# Shaping a minibinder for a DUF2267 protein

The target is a DUF2267 domain-containing protein from Phyllobacteriaceae. Its site is mostly helical, with hydrophobic side chains lying among polar and charged ones.

Target sequence: MGHISHTSFADFTHAGQQAQQWVKELAKDLCWSEPSACRLLRSVLHTVRDWLSQAEMADLSAQLPVLIRGMYFEGWTPSEPAHERTKRDFVISVRNSFGYDEEIDFDVAINAVFKLLERHISHGEIVQLRNSMKKSLRKLWPVD

Starting minibinder, 85 residues: MKKYKYRSTIEFENEDFTLEVEFRVISEEGDLRKILEELLSFFDLEELLDDNERKEGENRISAEFKDDETGDTFKLEVELIEELN

Co-folded model of the target and the binder:
Amino acid sequence: MGHISHTSFADFTHAGQQAQQWVKELAKDLCWSEPSACRLLRSVLHTVRDWLSQAEMADLSAQLPVLIRGMYFEGWTPSEPAHERTKRDFVISVRNSFGYDEEIDFDVAINAVFKLLERHISHGEIVQLRNSMKKSLRKLWPVD
Amino acid sequence: MKKYKYRSTIEFENEDFTLEVEFRVISEEGDLRKILEELLSFFDLEELLDDNERKEGENRISAEFKDDETGDTFKLEVELIEELN
């Protein structure tokens, strides 16, 4: 038995558990409920997707666990990237997608999602993502 | 040329966690089975293509996988919702 014959079942379970792990990590980092953390992750990923060129968007998608990749592509249509791509516009887009809550500091929330991404995707991809963003937005990424 | 709009849903569920993802697919392909196969390939799940756990309806097809030991359930569903011109 030199190869694994029934790994497809393990692959399904692993893919779902990876998505669950991402949500649990984010919820723990923020001290939020898992449903709220999941909603935030959705909002940030959708905004990142829309900020990137089609090539950059595709590169990031290749490093996402399968269910997170599905989440990333929810509602996506081919379009031009956001014209201004400033931090202010990014935060507004996330807030509009997530929903208003005056108790939430979205700079802190978005930073937590960027930290989550840094823990799970390759360093080279993180560098590319940061470099594709304007200077004001880069400040929300973890400092290295 | 005729195009079809599909609603595609991916769901993972276990005792403690549920995640459902929904998105739209527009394609010239009108065969639900081919759309399901394309989505399984896109998500690196091609191994399900030969599974007899498929269900096929008039405008809908789904594939469901359950791990009885963990209680994990994974489901992919494709539904034709509109024919476009």
């Amino acid at each position: 038995m030199g190869h694994i014959s029934h790994t497809s079942f393990a692959d399904f379970t692993h893919a779902g558990q990876q998505a669950q792990q991402w949500v649990k990590e984010l919820a723990k980092d923020l001290c939020w409920s898992e449903p709220s953390a999941c909603r935030l992750l959705r909002s940030v990923l959708h905004t990142v997707r829309d900020w990137l060129s089609q090539a950059e968007m595709a590169d990031l998608s290749a490093q996402l666990p399968v269910l997170i990749r599905g989440m990333y592509f929810e509602g996506w249509t081919p379009s031009e990237p956001a014209h201004e791509r400033t931090k202010r516009d990014f935060v507004i887009s996330v807030r509009n997608s997530f929903g208003y809550d005056e108790e939430i500091d979205f700079d802190v929330a978005i930073n937590a999602v960027f930290k989550l991404l840094e823990r799970h995707i390759s360093h080279g991809e993180i560098v590319q993502l940061r470099n594709s963003m304007k200077k004001s937005l880069r400040k929300l990424w973890p400092v290295d | 040329m005729k195009k079809y709009k599909y609603r595609s849903t991916i769901e993972f569920e276990n005792e403690d966690f549920t995640l459902e993802v929904e998105f739209r697919v527009i394609s010239e392909e009108g065969d639900l089975r081919k759309i399901l196969e394309e989505l399984l390939s896109f998500f690196d799940l091609e191994e399900l293509l030969d599974d007899n756990e498929r269900k096929e309806g008039e405008n809908r097809i789904s594939a469901e996988f359950k791990d009885d030991e963990t209680g994990d359930t994974f489901k992919l569903e494709v539904e034709l919702i509109e024919e476009l011109n």

Every structure and binding outcome here is computed, and none is measured. Each design is made from the working design, the best one so far, and compared with it.

## E22Y and F43W

Q: Binder E22, on strand 2, makes a backbone hydrogen bond to target E74, while F43, on the binder's helix, rests against target V66 and G70. What happens with tyrosine at 22 and tryptophan at 43?

A: Predicted binding is about the same, so neither swap is kept. Y22 retains the bond, and W43 meets target F12, V66 and L67 in a shifted pose. Binder D67 reaches target F9, but F42 and D44 lose their hold on target R69, and F42 leaves F73. Gains and losses may cancel.

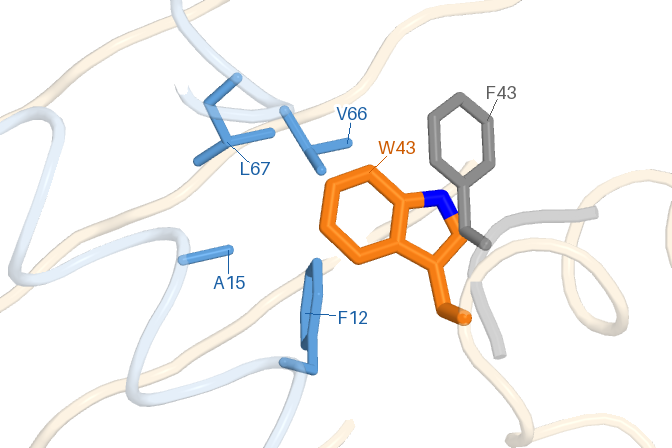
F43W near target F12, V66 and L67, with the old binder overlaid on the new pose, the old side chain gray, the new one orange and target residues blue. Each close-up shows one of several predicted models, with close polar atoms joined by dashes; some don't hold up in repeat predictions, and the text doesn't count them.

## N14M

Q: On strand 1, binder N14 hydrogen-bonds to target Q20. How does methionine do there?

A: This design is predicted to bind worse, and N14 stays. No reliable pose emerges, so we can only infer that the polar amide matters as a partner for Q20.

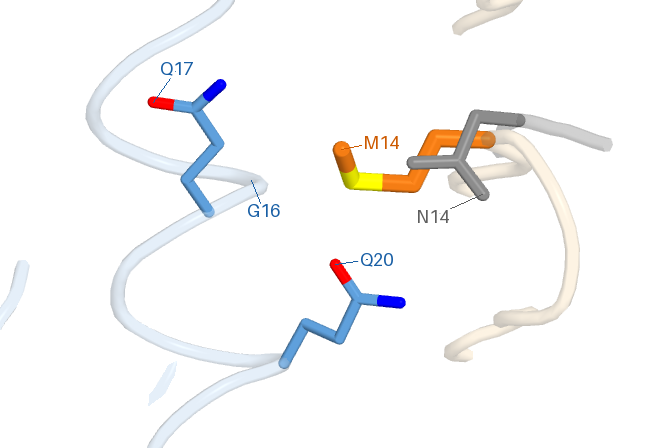
N14M beside target G16, Q17 and Q20.

## F12Y and F65V

Q: Both chains have an F12. The binder's, on strand 1, touches target G16 and L67, while the target's meets binder F65 on strand 4. What follows from the binder swaps F12Y and F65V?

A: Predicted binding hardly moves, and the pair is dropped. Y12 keeps the same neighbours, V65 touches target F9 and F12, and binder D72 loses its hydrogen bond to target Q17. Enough packing apparently survives.

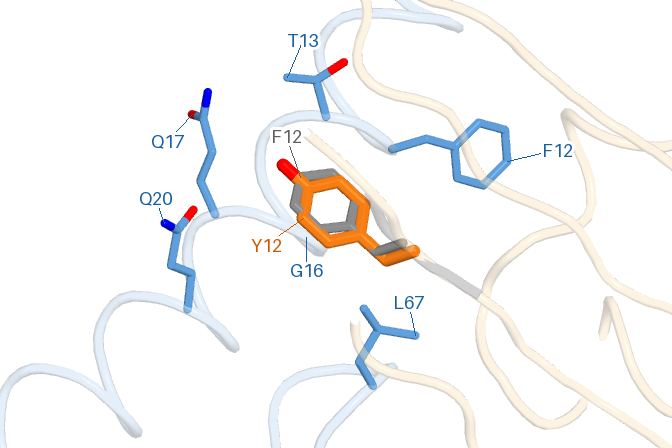
Binder F12Y among target F12, G16, Q17 and L67.

## E47D

Q: Binder E47 sits in a loop near target D11, another negative charge. What does shortening it to aspartate do?

A: The design is predicted to bind about as well, so E47 remains. D47 is still close to D11, presumably leaving any repulsion in place.

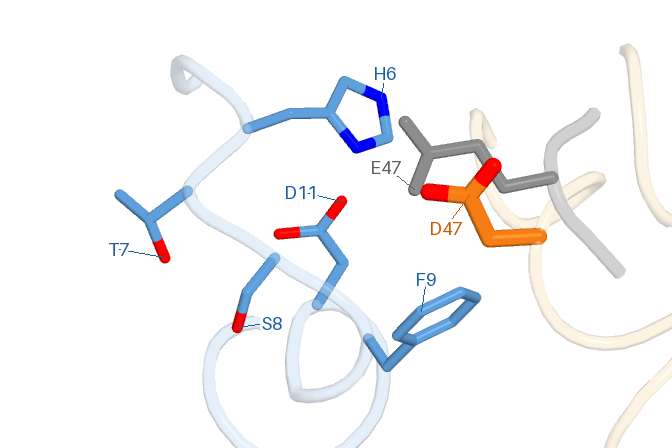
E47D near target S8, F9 and D11.

## E22Y

Q: Binder E22 bonds to target E74 through the backbone. What does tyrosine do here by itself?

A: There is no real change in predicted binding, and the swap is set aside. Y22 only grazes target E74 and G75, and binder F65 loses contact with target F12. The ring seems to find little to hold.

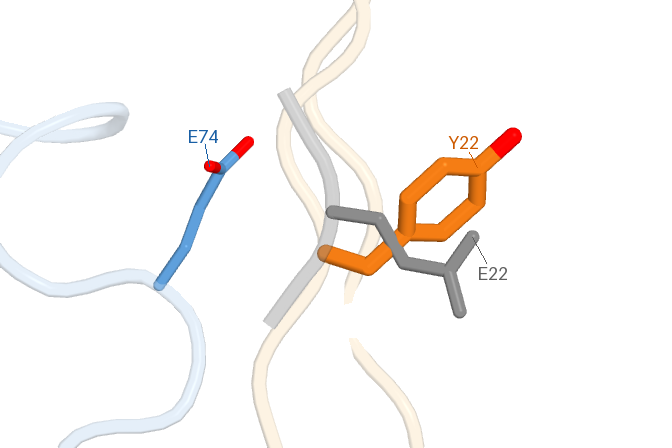
E22Y beside target E74.

## F12Y and D72A

Q: Binder F12 lies against target G16 and L67. D72, on strand 5, touches target T13 and hydrogen-bonds to Q17. What if they become tyrosine and alanine?

A: Predicted binding stays level, and the working design is unchanged. Y12 adds contact with target F12, which A72 only brushes. Either the aspartate's contacts are dispensable here or the tyrosine makes up for them.

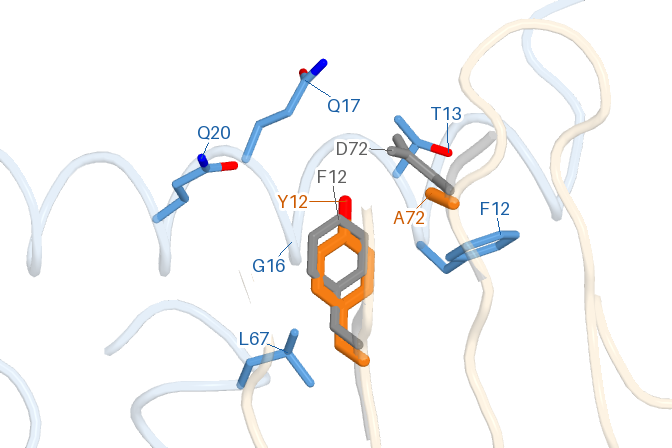
The F12Y and D72A design, with target F12, T13, G16, Q17 and L67.

## E46P

Q: Binder E46, in the loop after the helix, has no consistent target contact. What does proline do there?

A: The design is predicted to bind better and becomes the working design. P46 sits against target D11 and F12. Binder L40 gains contact with target F12 as L48 loses it, and F42 gives up its backbone bond to target R69. Proline may stiffen the loop, and removing a negative charge near D11 may also help.

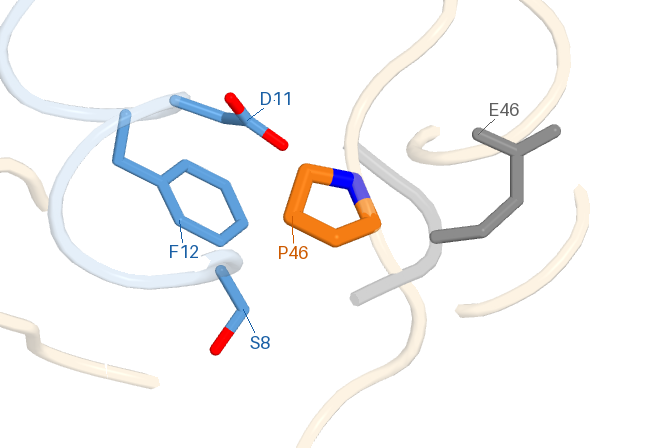
E46P near target S8, D11 and F12, with the old binder overlaid on the new pose.

## F12Y and T70K

Q: Binder F12 now touches target G16, Q17 and L67, while loop residue T70 has no regular partner. How do tyrosine at 12 and lysine at 70 fare?

A: Together they are predicted to bind better, and both carry forward. Y12 contacts target G16 and L67, K70 lies against target T13, and binder D72 hydrogen-bonds to that threonine. Binder F42 regains its bond to target R69, though I10, L40 and P46 lose some packing. Closer engagement of T13 is a plausible reason, but neither swap is tested alone.

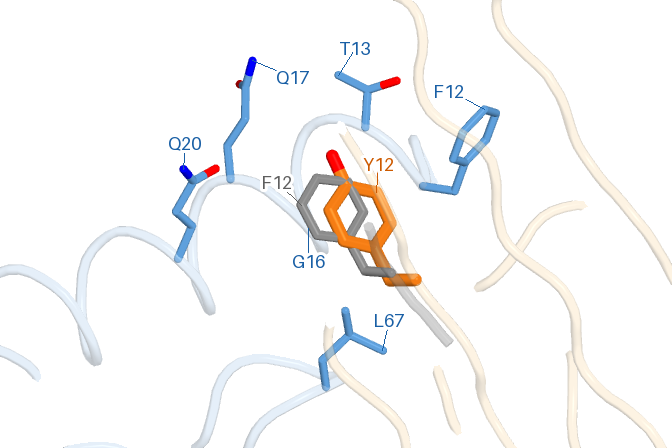
Binder F12Y with target T13, G16, Q17 and L67.

## F65I

Q: The ring of binder F65 meets target F12. What happens with branched, aliphatic isoleucine?

A: Predicted binding gets worse, so F65 stays. I65 touches target F9 and F12, and binder I10, L40 and P46 gain contacts, but K70's packing and D72's hydrogen bond at target T13 disappear. Those losses may outweigh the gains. Valine was tolerated here earlier, alongside F12Y, before those particular contacts had formed.

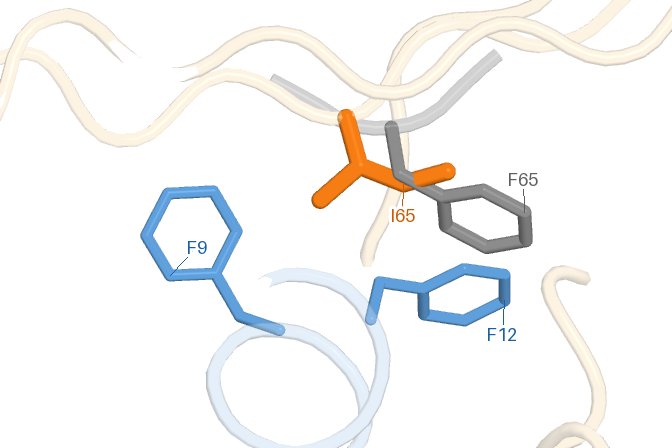
F65I beside target F9 and F12.

## V21I and D67N

Q: Binder V21, on strand 2, contacts target G70, M71 and E74. D67, on strand 4, skims target F12 and T13. What comes of isoleucine at 21 and asparagine at 67?

A: This pair is predicted to bind better and joins the working design. I21 also reaches target L67, while N67 nestles against target F9 and F12 and hydrogen-bonds to T13. Binder Y12 and P46 gain contacts, F42 loses its backbone bond, and F74 leaves target L67. Extra hydrophobic bulk could help, as could a neutral amide beside aromatic rings, but we cannot divide the credit.

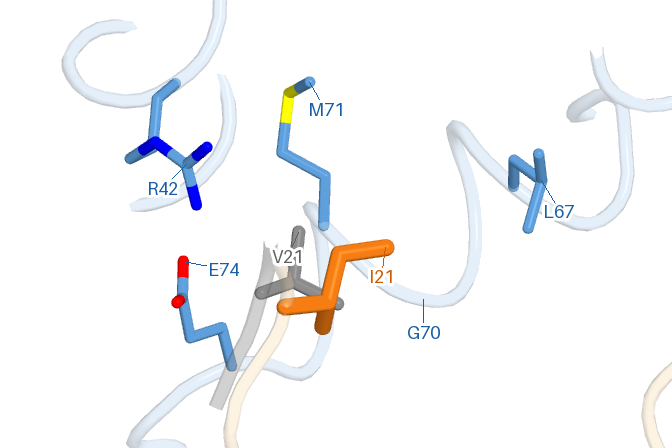
V21I among target L67, G70, M71 and E74.

## F74Q

Q: Binder F74, on strand 5, leans on target F12. How does glutamine do in its place?

A: The design is predicted to bind far worse and is discarded. Its pose is too uncertain for us to read contacts. A polar amide is probably costly in this hydrophobic spot.

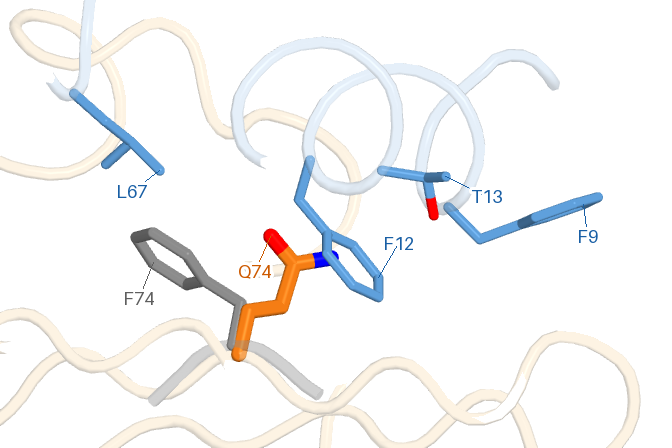
F74Q overlaid on the earlier design's pose, near target F9, F12, T13 and L67.

## T9V

Q: Binder T9, on strand 1, makes no lasting target contact. What if valine replaces its hydroxyl with a methyl?

A: Binding is predicted to be much the same, and T9 remains. Although binder F42 picks up target F73, V9 itself stays out of the interface, which likely explains the indifference.

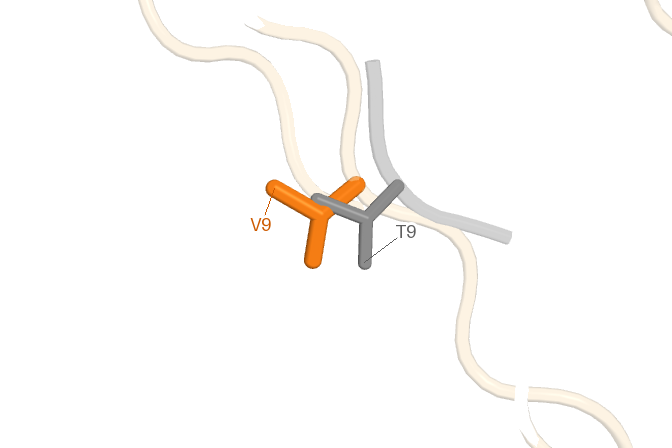
T9V, with no target residue near enough to draw.

## F74M

Q: Return to binder F74 and its contact with target F12. How does methionine do in its place?

A: With methionine, the design is predicted to bind better, and the swap is kept. M74 touches both target F12 and L67, and binder F42 gains target F73. A flexible hydrophobic chain may fit this space more closely than a rigid ring, without glutamine's polarity.

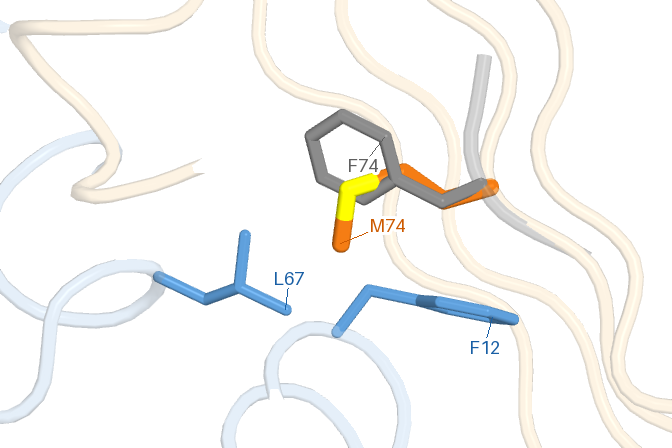
F74M beside target F12 and L67.

## L19T

Q: Binder L19, on strand 2, presses against target L67 and M71. What does smaller, polar threonine do?

A: It is predicted to bind worse, so leucine stays. T19 hydrogen-bonds to target R42 and still touches M71, but loses L67, and binder D16 loses a hydrogen bond to target Q20. The new bond apparently cannot repay those losses.

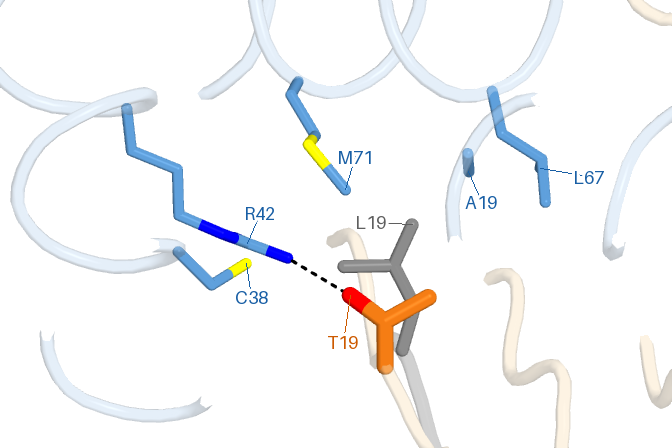
L19T among target R42, L67 and M71.

## F23L

Q: Further along strand 2, binder F23 only brushes target F73, E74 and G75. What happens with leucine?

A: Predicted binding is better, and L23 enters the working design. It settles against target F73 and E74, suggesting that the smaller, branched side chain fits where the ring sits awkwardly.

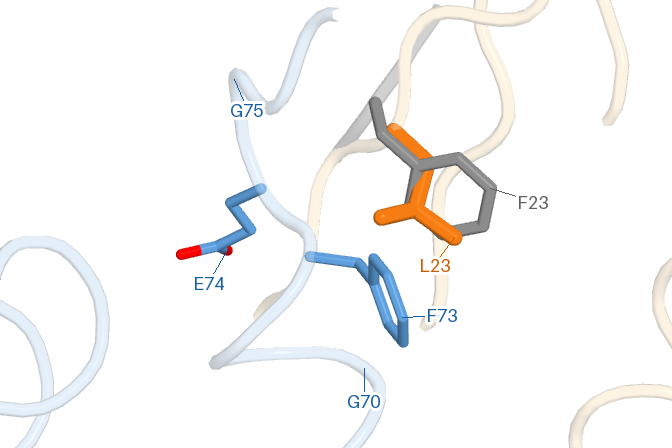
F23L near target F73, E74 and G75.

## T18R

Q: Binder T18 is also on strand 2, but has no stable target contact. What does a long, positive arginine do?

A: The binding prediction is essentially unchanged, and the swap is left behind. R18 finds no regular partner either, probably because this position faces away from the site.

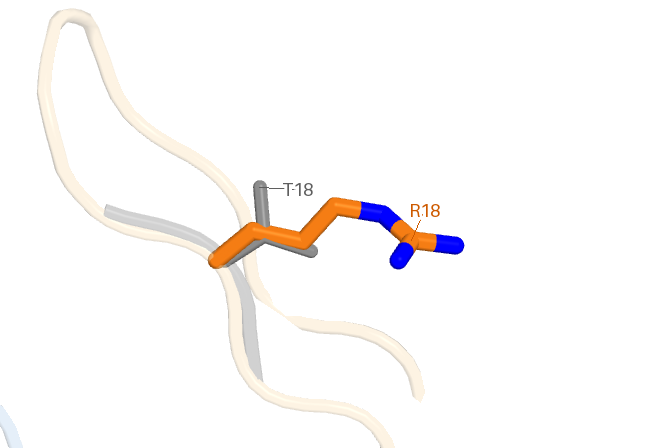
T18R, with no target residue close enough to show.

## F43L and T73S

Q: Binder F43 now covers target V66, L67 and G70, while T73, on strand 5, grazes target F12. What if they shrink to leucine and serine?

A: The design is predicted to bind about equally well, and neither swap is kept. L43 only lightly touches target V66 and L67, S73 still grazes target F12, and binder N67 loses target F9. The lost packing seems to contribute little.

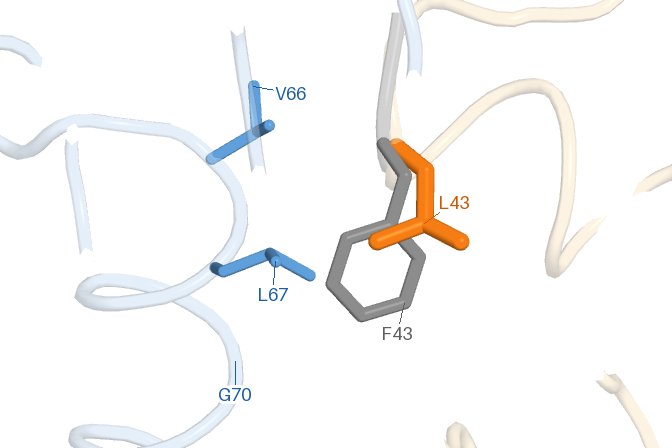
F43L beside target V66, L67 and G70.

## F43L

Q: What if binder F43, against those same target residues, becomes leucine while T73 stays?

A: Predicted binding again holds steady, so F43 remains. L43 rests against target V66 alone, suggesting that this position does not need an aromatic ring.

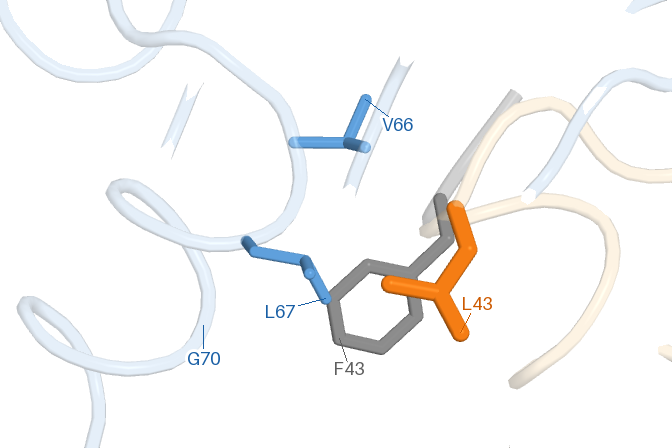
F43L as a single swap, with target V66, L67 and G70.

## The final design

The best design overall carries F12Y, V21I, F23L, E46P, D67N, T70K and F74M. It is predicted to bind far better than the start, with a confidently modelled interface.

Final sequence: MKKYKYRSTIEYENEDFTLEIELRVISEEGDLRKILEELLSFFDLPELLDDNERKEGENRISAEFKNDEKGDTMKLEVELIEELN

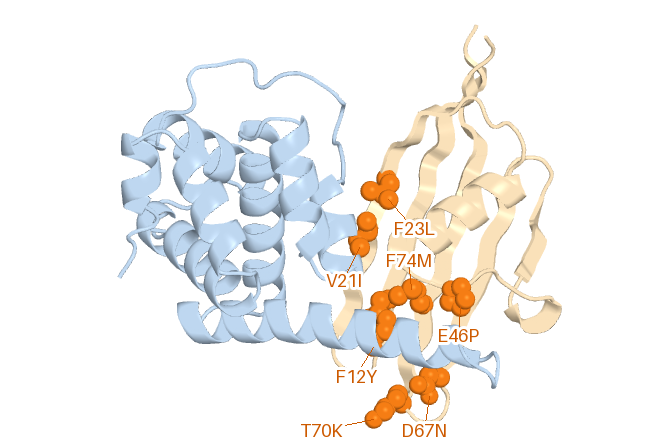
The final complex, with the target pale blue, the binder pale orange and side chains that differ from the start as orange spheres.

## What this target wants

The predictions favor hydrophobic cover for target F12 and L67. Binder Y12 and M74 touch both, and F65 adds to the packing on F12. Flexible methionine is preferred at 74, and phenylalanine over isoleucine at 65. Along strand 2, aliphatic L19, I21 and L23 suit the target surface from L67 to E74, while F17 covers target A19, Q20 and V23. Binder position 43 accepts leucine as well as phenylalanine.

Around this core, the favored design has N14 and D16 hydrogen-bonding to target Q20, D44 in a salt bridge with target R69, and N67, K70 and D72 gathered around target T13. The swaps at 12, 21, 67 and 70 are supported only in pairs. At 46, near target D11, proline is preferred to glutamate.

The predictions argue against polar replacements at 19 and 74, against methionine for the amide at 14, and against trading the contacts at target T13 for packing elsewhere. Swaps at binder positions 9 and 18, away from the interface, bring no predicted gain.